# Designing a minibinder against demethylrebeccamycin-D-glucose O-methyltransferase

A helical tyrosine, able to offer both an aromatic ring and a hydrogen bond, lies among the nonpolar side chains and loops of this binding site. The target is demethylrebeccamycin-D-glucose O-methyltransferase from Gammaproteobacteria, possibly a single domain of it, and the binder has 65 residues. All structures and effects described here are predictions, with no binding measurements behind them.

Target sequence: MSEFLKKQSEWQQQASSSDDFKVQVGRPQSDESWQQLALDVKQKLNLVQSDSLLDVGCGSGLLLSKLAAQCATVSGVDYAQAMIDKAQQLLPHSEFYCGEATSLKFDKNAFDKLLSYSIFHYFPSQEYAIEVIKEMIRVVKPGGVILIGDVLDAEFEVVIKSGSNLEYEQKIPYIHRYSQWRFYDLTQLQAAVSPLVKKYEVLSQPSDFALSAYRKDIRLWL

Starting binder: MSDEELERAAQRLAAAFARGESFDSFSPTDKEYFNALLDALESPESSPELDRAINEMIRAAAKAR

In silico complex, binder last:
Amino acid sequence: MSEFLKKQSEWQQQASSSDDFKVQVGRPQSDESWQQLALDVKQKLNLVQSDSLLDVGCGSGLLLSKLAAQCATVSGVDYAQAMIDKAQQLLPHSEFYCGEATSLKFDKNAFDKLLSYSIFHYFPSQEYAIEVIKEMIRVVKPGGVILIGDVLDAEFEVVIKSGSNLEYEQKIPYIHRYSQWRFYDLTQLQAAVSPLVKKYEVLSQPSDFALSAYRKDIRLWL
Amino acid sequence: MSDEELERAAQRLAAAFARGESFDSFSPTDKEYFNALLDALESPESSPELDRAINEMIRAAAKAR
Repeated sequence: MSEFLKKQSEWQQQASSSDDFKVQVGRPQSDESWQQLALDVKQKLNLVQSDSLLDVGCGSGLLLSKLAAQCATVSGVDYAQAMIDKAQQLLPHSEFYCGEATSLKFDKNAFDKLLSYSIFHYFPSQEYAIEVIKEMIRVVKPGGVILIGDVLDAEFEVVIKSGSNLEYEQKIPYIHRYSQWRFYDLTQLQAAVSPLVKKYEVLSQPSDFALSAYRKDIRLWL
Repeated sequence: MSDEELERAAQRLAAAFARGESFDSFSPTDKEYFNALLDALESPESSPELDRAINEMIRAAAKAR
């Protein structure tokens, strides 16, 4: 739990230290890369113009801002208030809320589609991640789609963590330290979640995405 | 390190993994290259060619396990 709070504090500090929204989300890729990510996410969500979309772990709202024109409404939640402040600046007419993903303040069946991208590796346990997924399922309508993106595949954990050591990690921000990232046994996660949904899919990221070798997306059909 | 130097290192390390070598058996220099390659994936300045080479190295390393 203290490691989780430390990650939250660093995201808060990063949001406060820069006006560049790409830097604030800890993935400072090119504008083209962000556009390609948004297109991949739109396709995987089966996003249509009439949809209401919730982004759980929305950060500064950058990804969500690239999807907003593709649906009727967008909303976001993040546990770092400074991220929410930036998201509200970027999307002044959308609803943003500072809160925890395990206790969303929305009624059941509130949204058509739900996105959660690049946050699951910060979670303190698989049990916490399952609590978050259950909340996501609760707030999405029957027939809706949930996309959990950038899930670190445990098949690659040893390889990715091979270079981790105390001396090296002291030189980088806590949120980038590989030793602190949660990798998921995708088979175990599927076994826990698949009974709760109509369809469970593990999806590859496009091969030209920089992190595609060890990160997977999970799509849930309700 | 230049992108060309990193790309050659990624290709060399991918071949080493394919032969069944592991990170623990690498020289200190090659361990340094491996860490630099993983850091390059987080960089907004990495080229698509370098990213592909690094991803191939990672896949080879996972298969060698």

The tyrosine is the target's Tyr178, initially met by binder Leu38. The binder's second and third helices supply most of the starting interface, facing the target helix around Val159 and Ile160 and the loop from Phe209 to Ala213. Each trial mutates the template, meaning the best binder so far, and is compared with it.

## Trial 1: Leu38Ile + Arg65Gln

Leu38, in helix 2, rests against target Ile160 and Tyr178 and makes a backbone hydrogen bond to the latter. Arg65, the binder's last residue, touches target Val158.

Predicted affinity is about unchanged, and the template stays. Ile38 retains only the packing with Tyr178, while Gln65 still reaches Val158. Binder Leu41 and Asn55 also lose contacts with target Ala210. The pair seems tolerated because it preserves nonpolar character at position 38.

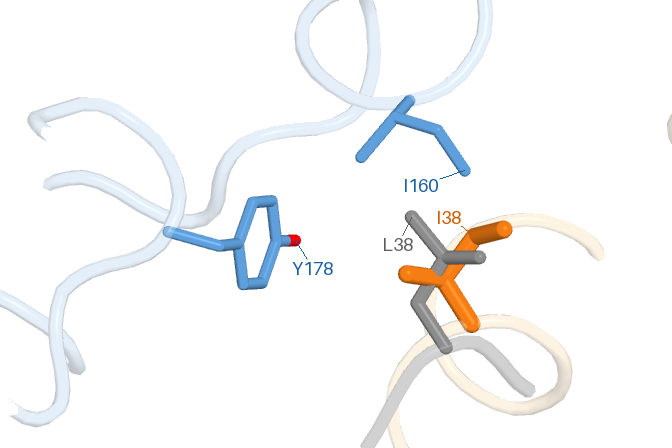
Leu38Ile beside target Ile160 and Tyr178, with the old side chain in gray, the new one in orange and target residues in blue. These views use one predicted model apiece and draw its polar contacts as dashes; a bond that most other predictions lack is treated as absent in the text.

## Trial 2: Leu38Arg + Ile58Arg

Leu38 shares target Ile160 with Ile58, a helix 3 residue that also contacts target Phe156 and Ala213.

Computed binding goes down, so the pair is dropped. The binder can no longer be placed reliably on the target. Burying positive charges against a nonpolar surface is probably costly, though the share of each mutation is unknown.

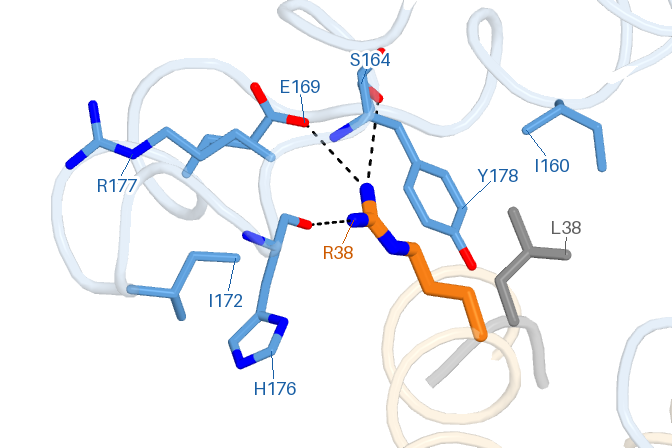
Leu38Arg amid target residues including Ile160, Ile172, His176 and Tyr178.

## Trial 3: Ala61Trp

Ala61, late in helix 3, sets its methyl group against target Val159.

With tryptophan here, predicted affinity decreases and alanine is retained. No dependable bound arrangement emerges. The binder may approach the target helix too closely at this point to fit an indole ring.

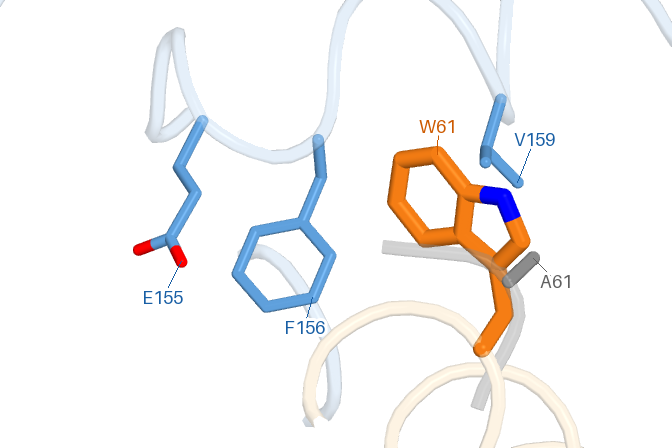
Ala61Trp next to target Glu155, Phe156 and Val159.

## Trial 4: Asn35Arg + Asp51Gln

Asn35, in helix 2, lies against target Gly163. Asp51, in helix 3, lies against target Ala210.

Predicted affinity increases sharply, and this double mutant becomes the template. Arg35 keeps the Gly163 contact, hydrogen-bonds to its backbone and extends to target Tyr168, while Gln51 stays against Ala210. Elsewhere, binder Glu42 gains a backbone hydrogen bond with target Gln29, and binder Asn55 loses its bond to the backbone of target Phe209.

Arginine's reach plausibly suits the exposed backbone at a glycine, and glutamine removes a negative charge from beside a nonpolar residue. Neither mutation is tested alone, so the gain belongs to the pair.

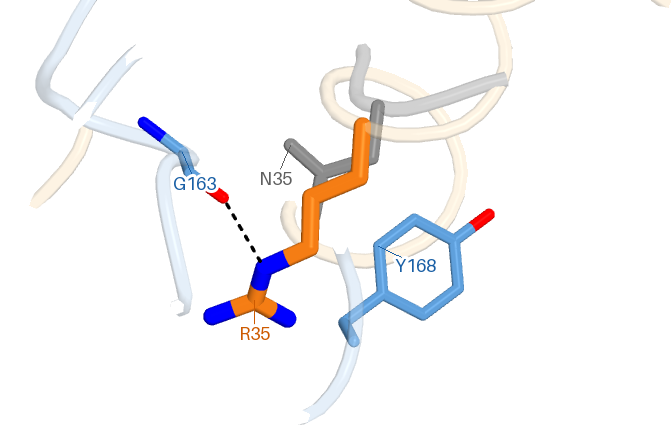
Asn35Arg with target Gly163 and Tyr168.

## Trial 5: Phe34Trp

In the current template, Phe34 of helix 2 leans on target Val159 and Gly163.

The swap leaves computed binding essentially level and is not adopted. Trp34 contacts only Val159. Binder Arg65 picks up Val159 too, while Leu38 loses target Ile160. The larger ring apparently fits but finds no additional surface to cover.

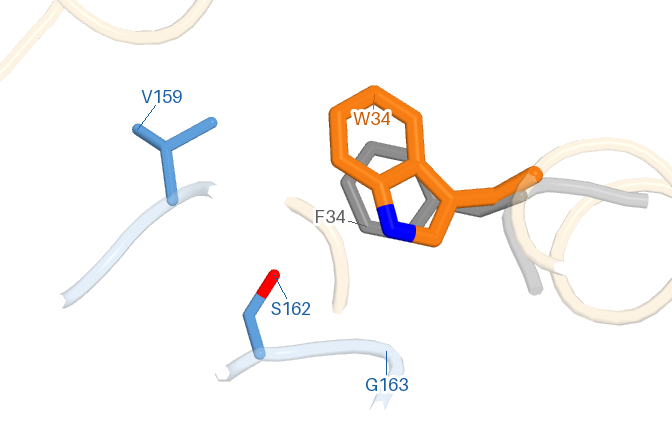
Phe34Trp near target Val159, Ser162 and Gly163.

## Trial 6: Asn55Gln

Asn55, in helix 3, hydrogen-bonds to the backbone of target Ala210 and touches Ala213.

Computed binding goes up, and Gln55 joins the template. It forms hydrogen bonds with the backbone of target Phe209, Ser212 and Ala213 and with the Ser212 side chain, while nestling against Ala210 and Ala213. An extra methylene probably carries the amide far enough into the loop to use both its donor and its acceptor.

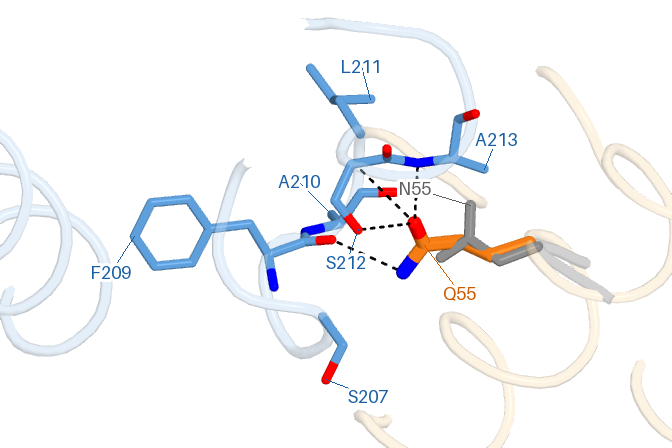
Asn55Gln at the target loop containing Phe209, Ala210, Ser212 and Ala213.

## Trial 7: Leu41Lys

Leu41, in helix 2, covers target Ala210 and Leu211, on that same loop.

A steep decrease in predicted affinity follows, and leucine stays. The model finds no trustworthy placement for the mutant. Lysine likely gives up a snug hydrophobic contact and leaves its charge in a spot with little to stabilize it.

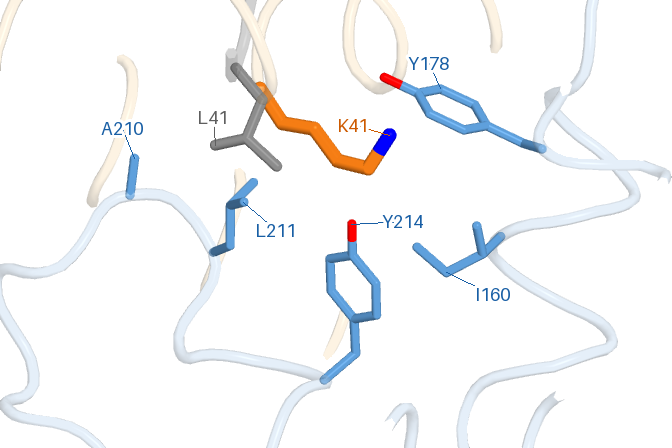
Leu41Lys among target Ile160, Tyr178, Ala210, Leu211 and Tyr214.

## Trial 8: Phe23Met + Phe34Leu

Phe23, in a binder loop, lies over target Ser162 and Gly163. Phe34 now contacts target Val159 and Ser162.

Predicted affinity holds roughly steady, so the template is unchanged. Met23 spreads across target Val158, Val159 and Ser162, whereas Leu34 only grazes Ser162. Binder Glu42 trades a hydrogen bond to target His176 for one to Tyr214, and Arg65 loses its bond to the backbone of target Glu155. The flexible methionine may make up for the surface that leucine vacates.

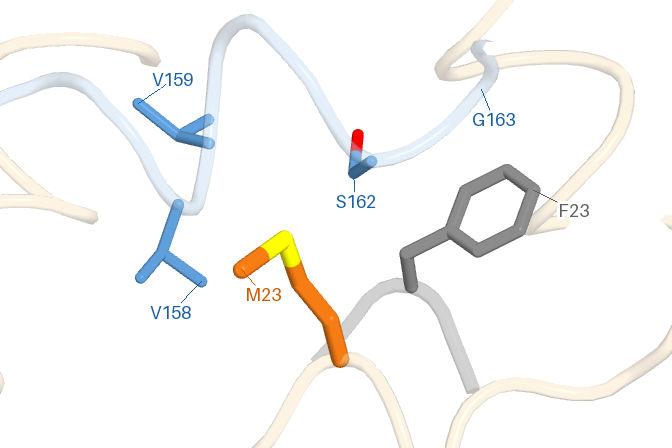
Phe23Met with target Val158, Val159, Ser162 and Gly163.

## Trial 9: Pro44Ser + Gln55Asp

Pro44, in the loop after helix 2, meets target Pro28. Gln55 holds the hydrogen-bond network with target Phe209, Ser212 and Ala213.

Computed binding goes down a long way, and both mutations are discarded. The complex is too uncertain for its contacts to be read. Aspartate is shorter than glutamine and cannot donate to backbone carbonyls, while serine may loosen the binder loop. Either change could account for the loss.

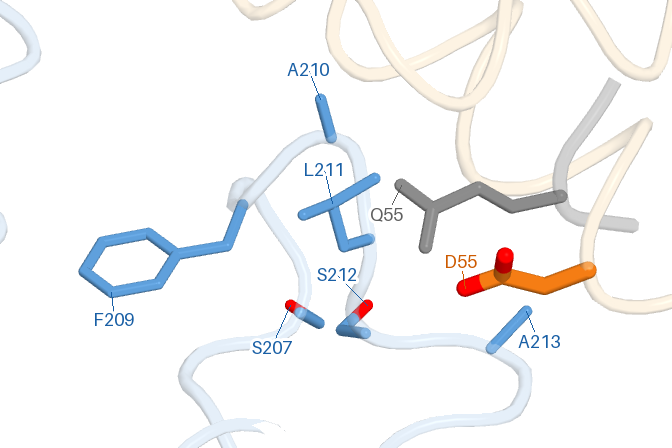
Gln55Asp facing the target loop from Ser207 to Ala213.

## Trial 10: Ile58Gln + Arg59Gln

Ile58 fills the space among target Phe156, Ile160 and Ala213. Its helix 3 neighbor Arg59 also touches Ala213.

Here predicted affinity decreases greatly, and the template stands. No credible docked structure results. As in trial 2, a polar group replaces Ile58, which suggests that the position needs a hydrophobic side chain. Both trials include a second mutation, however, so neither isolates that effect.

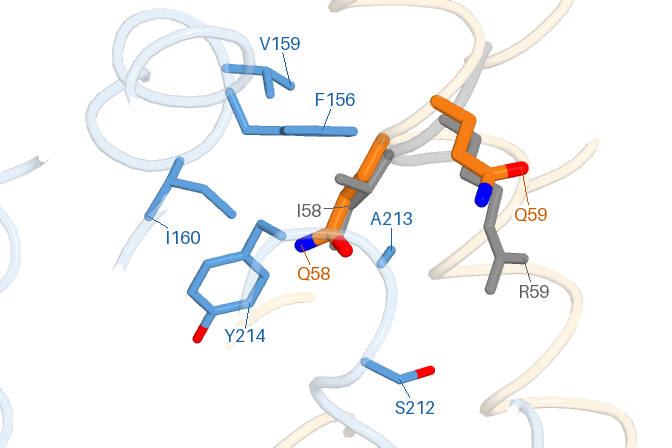
Ile58Gln + Arg59Gln opposite target residues including Phe156, Ile160, Ala213 and Tyr214.

## Trial 11: Ser43Asn

Ser43, just past helix 2, only brushes target Gln29 and Tyr174.

There is no appreciable change in computed binding, and serine remains. Asn43 has no consistent partner on the target. Backbone hydrogen bonds between binder Glu42 and target Gln29 and between binder Arg65 and target Glu155 disappear. These peripheral interactions seem to contribute little.

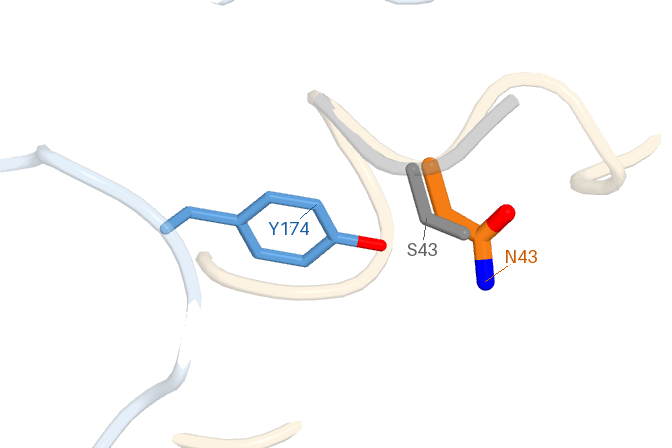
Ser43Asn near target Tyr174.

## Trial 12: Phe23Lys

The ring of Phe23 covers target Ser162 and Gly163 from its binder loop.

Predicted affinity decreases, so phenylalanine is kept. Lys23 touches only Ser162. Binder Glu42 gains a hydrogen bond to target Tyr214 but loses the one with Gln29, and Ile58 adds a contact with target Val159. Since methionine is tolerated in trial 8, albeit alongside another mutation, the likely need here is nonpolar coverage, which need not be aromatic.

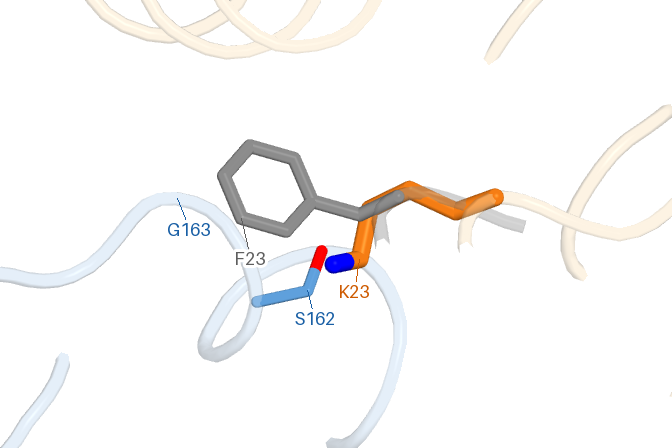
Phe23Lys beside target Ser162 and Gly163.

## Trial 13: Phe34Lys

Phe34 sits against target Val159 and Ser162, where the target helix gives way to a loop.

This mutation makes computed binding go up and is carried into the template. Lys34 hydrogen-bonds to the backbone of target Val159, Ile160 and Ser162. Carbonyls at the C-terminal end of a helix lack their usual partners, and lysine's ammonium group probably caps them. That would also explain why tryptophan and leucine, which offer mainly packing, bring no predicted gain in trials 5 and 8.

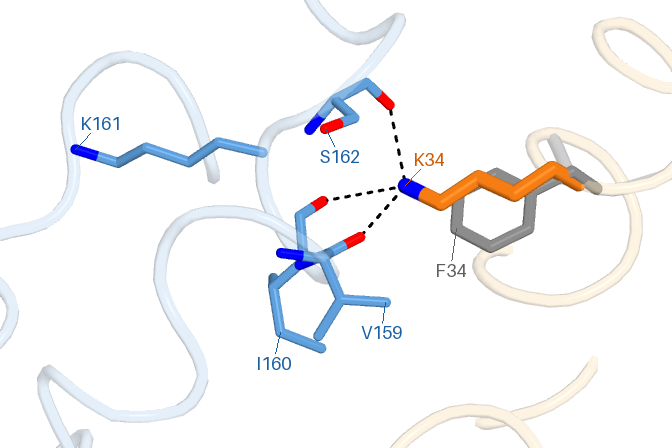
Phe34Lys with target Val159, Ile160, Lys161 and Ser162.

## Trial 14: Ser43Asn

The mutation from trial 11 is now made on the template containing Lys34, where Ser43 still has only marginal contact with target Gln29 and Tyr174.

Predicted affinity again stays about the same, and the mutation is left out. This time Asn43 lies against Tyr174 and hydrogen-bonds to it, while binder Glu42 loses its backbone bond with Gln29. The gain and loss may cancel, or both may be too exposed to matter.

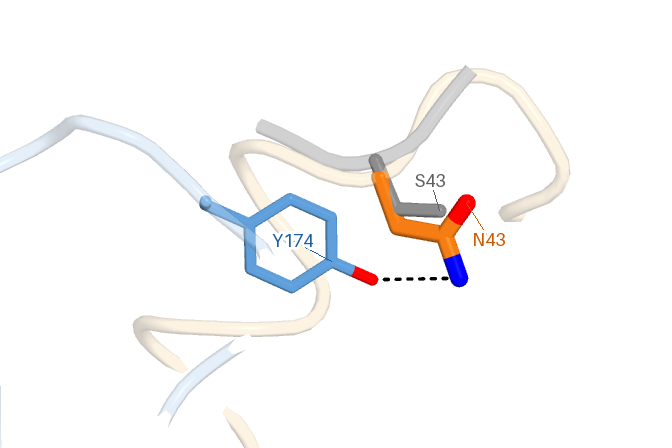
Ser43Asn alongside target Tyr174.

## Trial 15: Glu42Gln

Glu42, at the end of helix 2, forms a salt bridge with target Arg215 and a hydrogen bond to Tyr178. It also contacts target Leu211 and bonds with Gln29 through the backbone.

Computed binding hardly moves, so glutamate stays. Gln42 loses the salt bridge, keeps the other interactions and adds contact with target His176, while binder Ile58 reaches target Tyr214. The charge appears dispensable when a similarly shaped side chain preserves the rest.

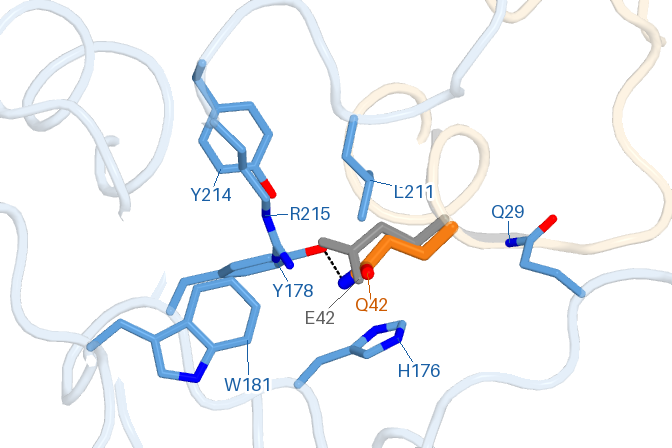
Glu42Gln surrounded by target residues including Gln29, His176, Tyr178, Leu211 and Arg215.

## The resulting design

The best design is the template from trial 13, carrying Phe34Lys + Asn35Arg + Asp51Gln + Asn55Gln. Its predicted affinity is far higher than that of the starting binder, and its interface is modelled with confidence.

Final binder: MSDEELERAAQRLAAAFARGESFDSFSPTDKEYKRALLDALESPESSPELQRAIQEMIRAAAKAR

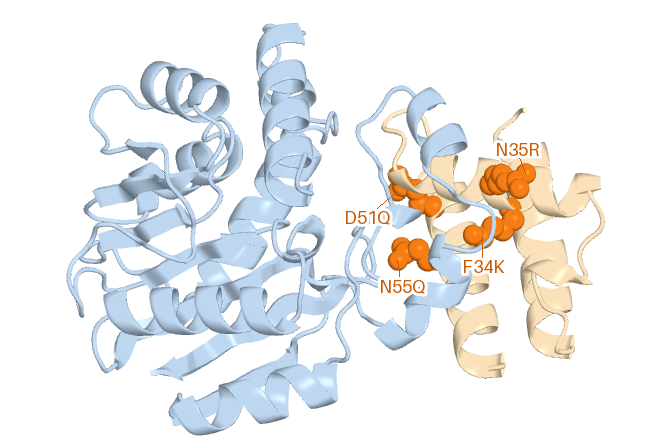
The whole final complex, with the target in pale blue, the binder in pale orange and side chains that differ from the start as orange spheres.

## What this target wants from a binder

The predictions favor a hydrophobic center. Binder Leu41 covers target Ala210 and Leu211, while Leu38 and Ile58 meet target Ile160, Tyr178 and Phe156 between them. The evidence is most direct for Leu41, since the other two are only mutated in pairs. Nonpolar coverage at binder position 23 and a small residue at 61 are also preferred.

Around that center, the predictions favor long polar side chains that reach the target's backbone: Lys34 at the helix end near target Ser162, Gln55 in the loop around target Ser212, and Arg35 at target Gly163, the last supported only together with Gln51. Binder positions 42 and 43 accept the conservative changes tried without benefit.

The changes to avoid are charged or polar groups in the hydrophobic center, lysine at 23, a bulky ring at 61, and aspartate at 55 combined with the loss of Pro44.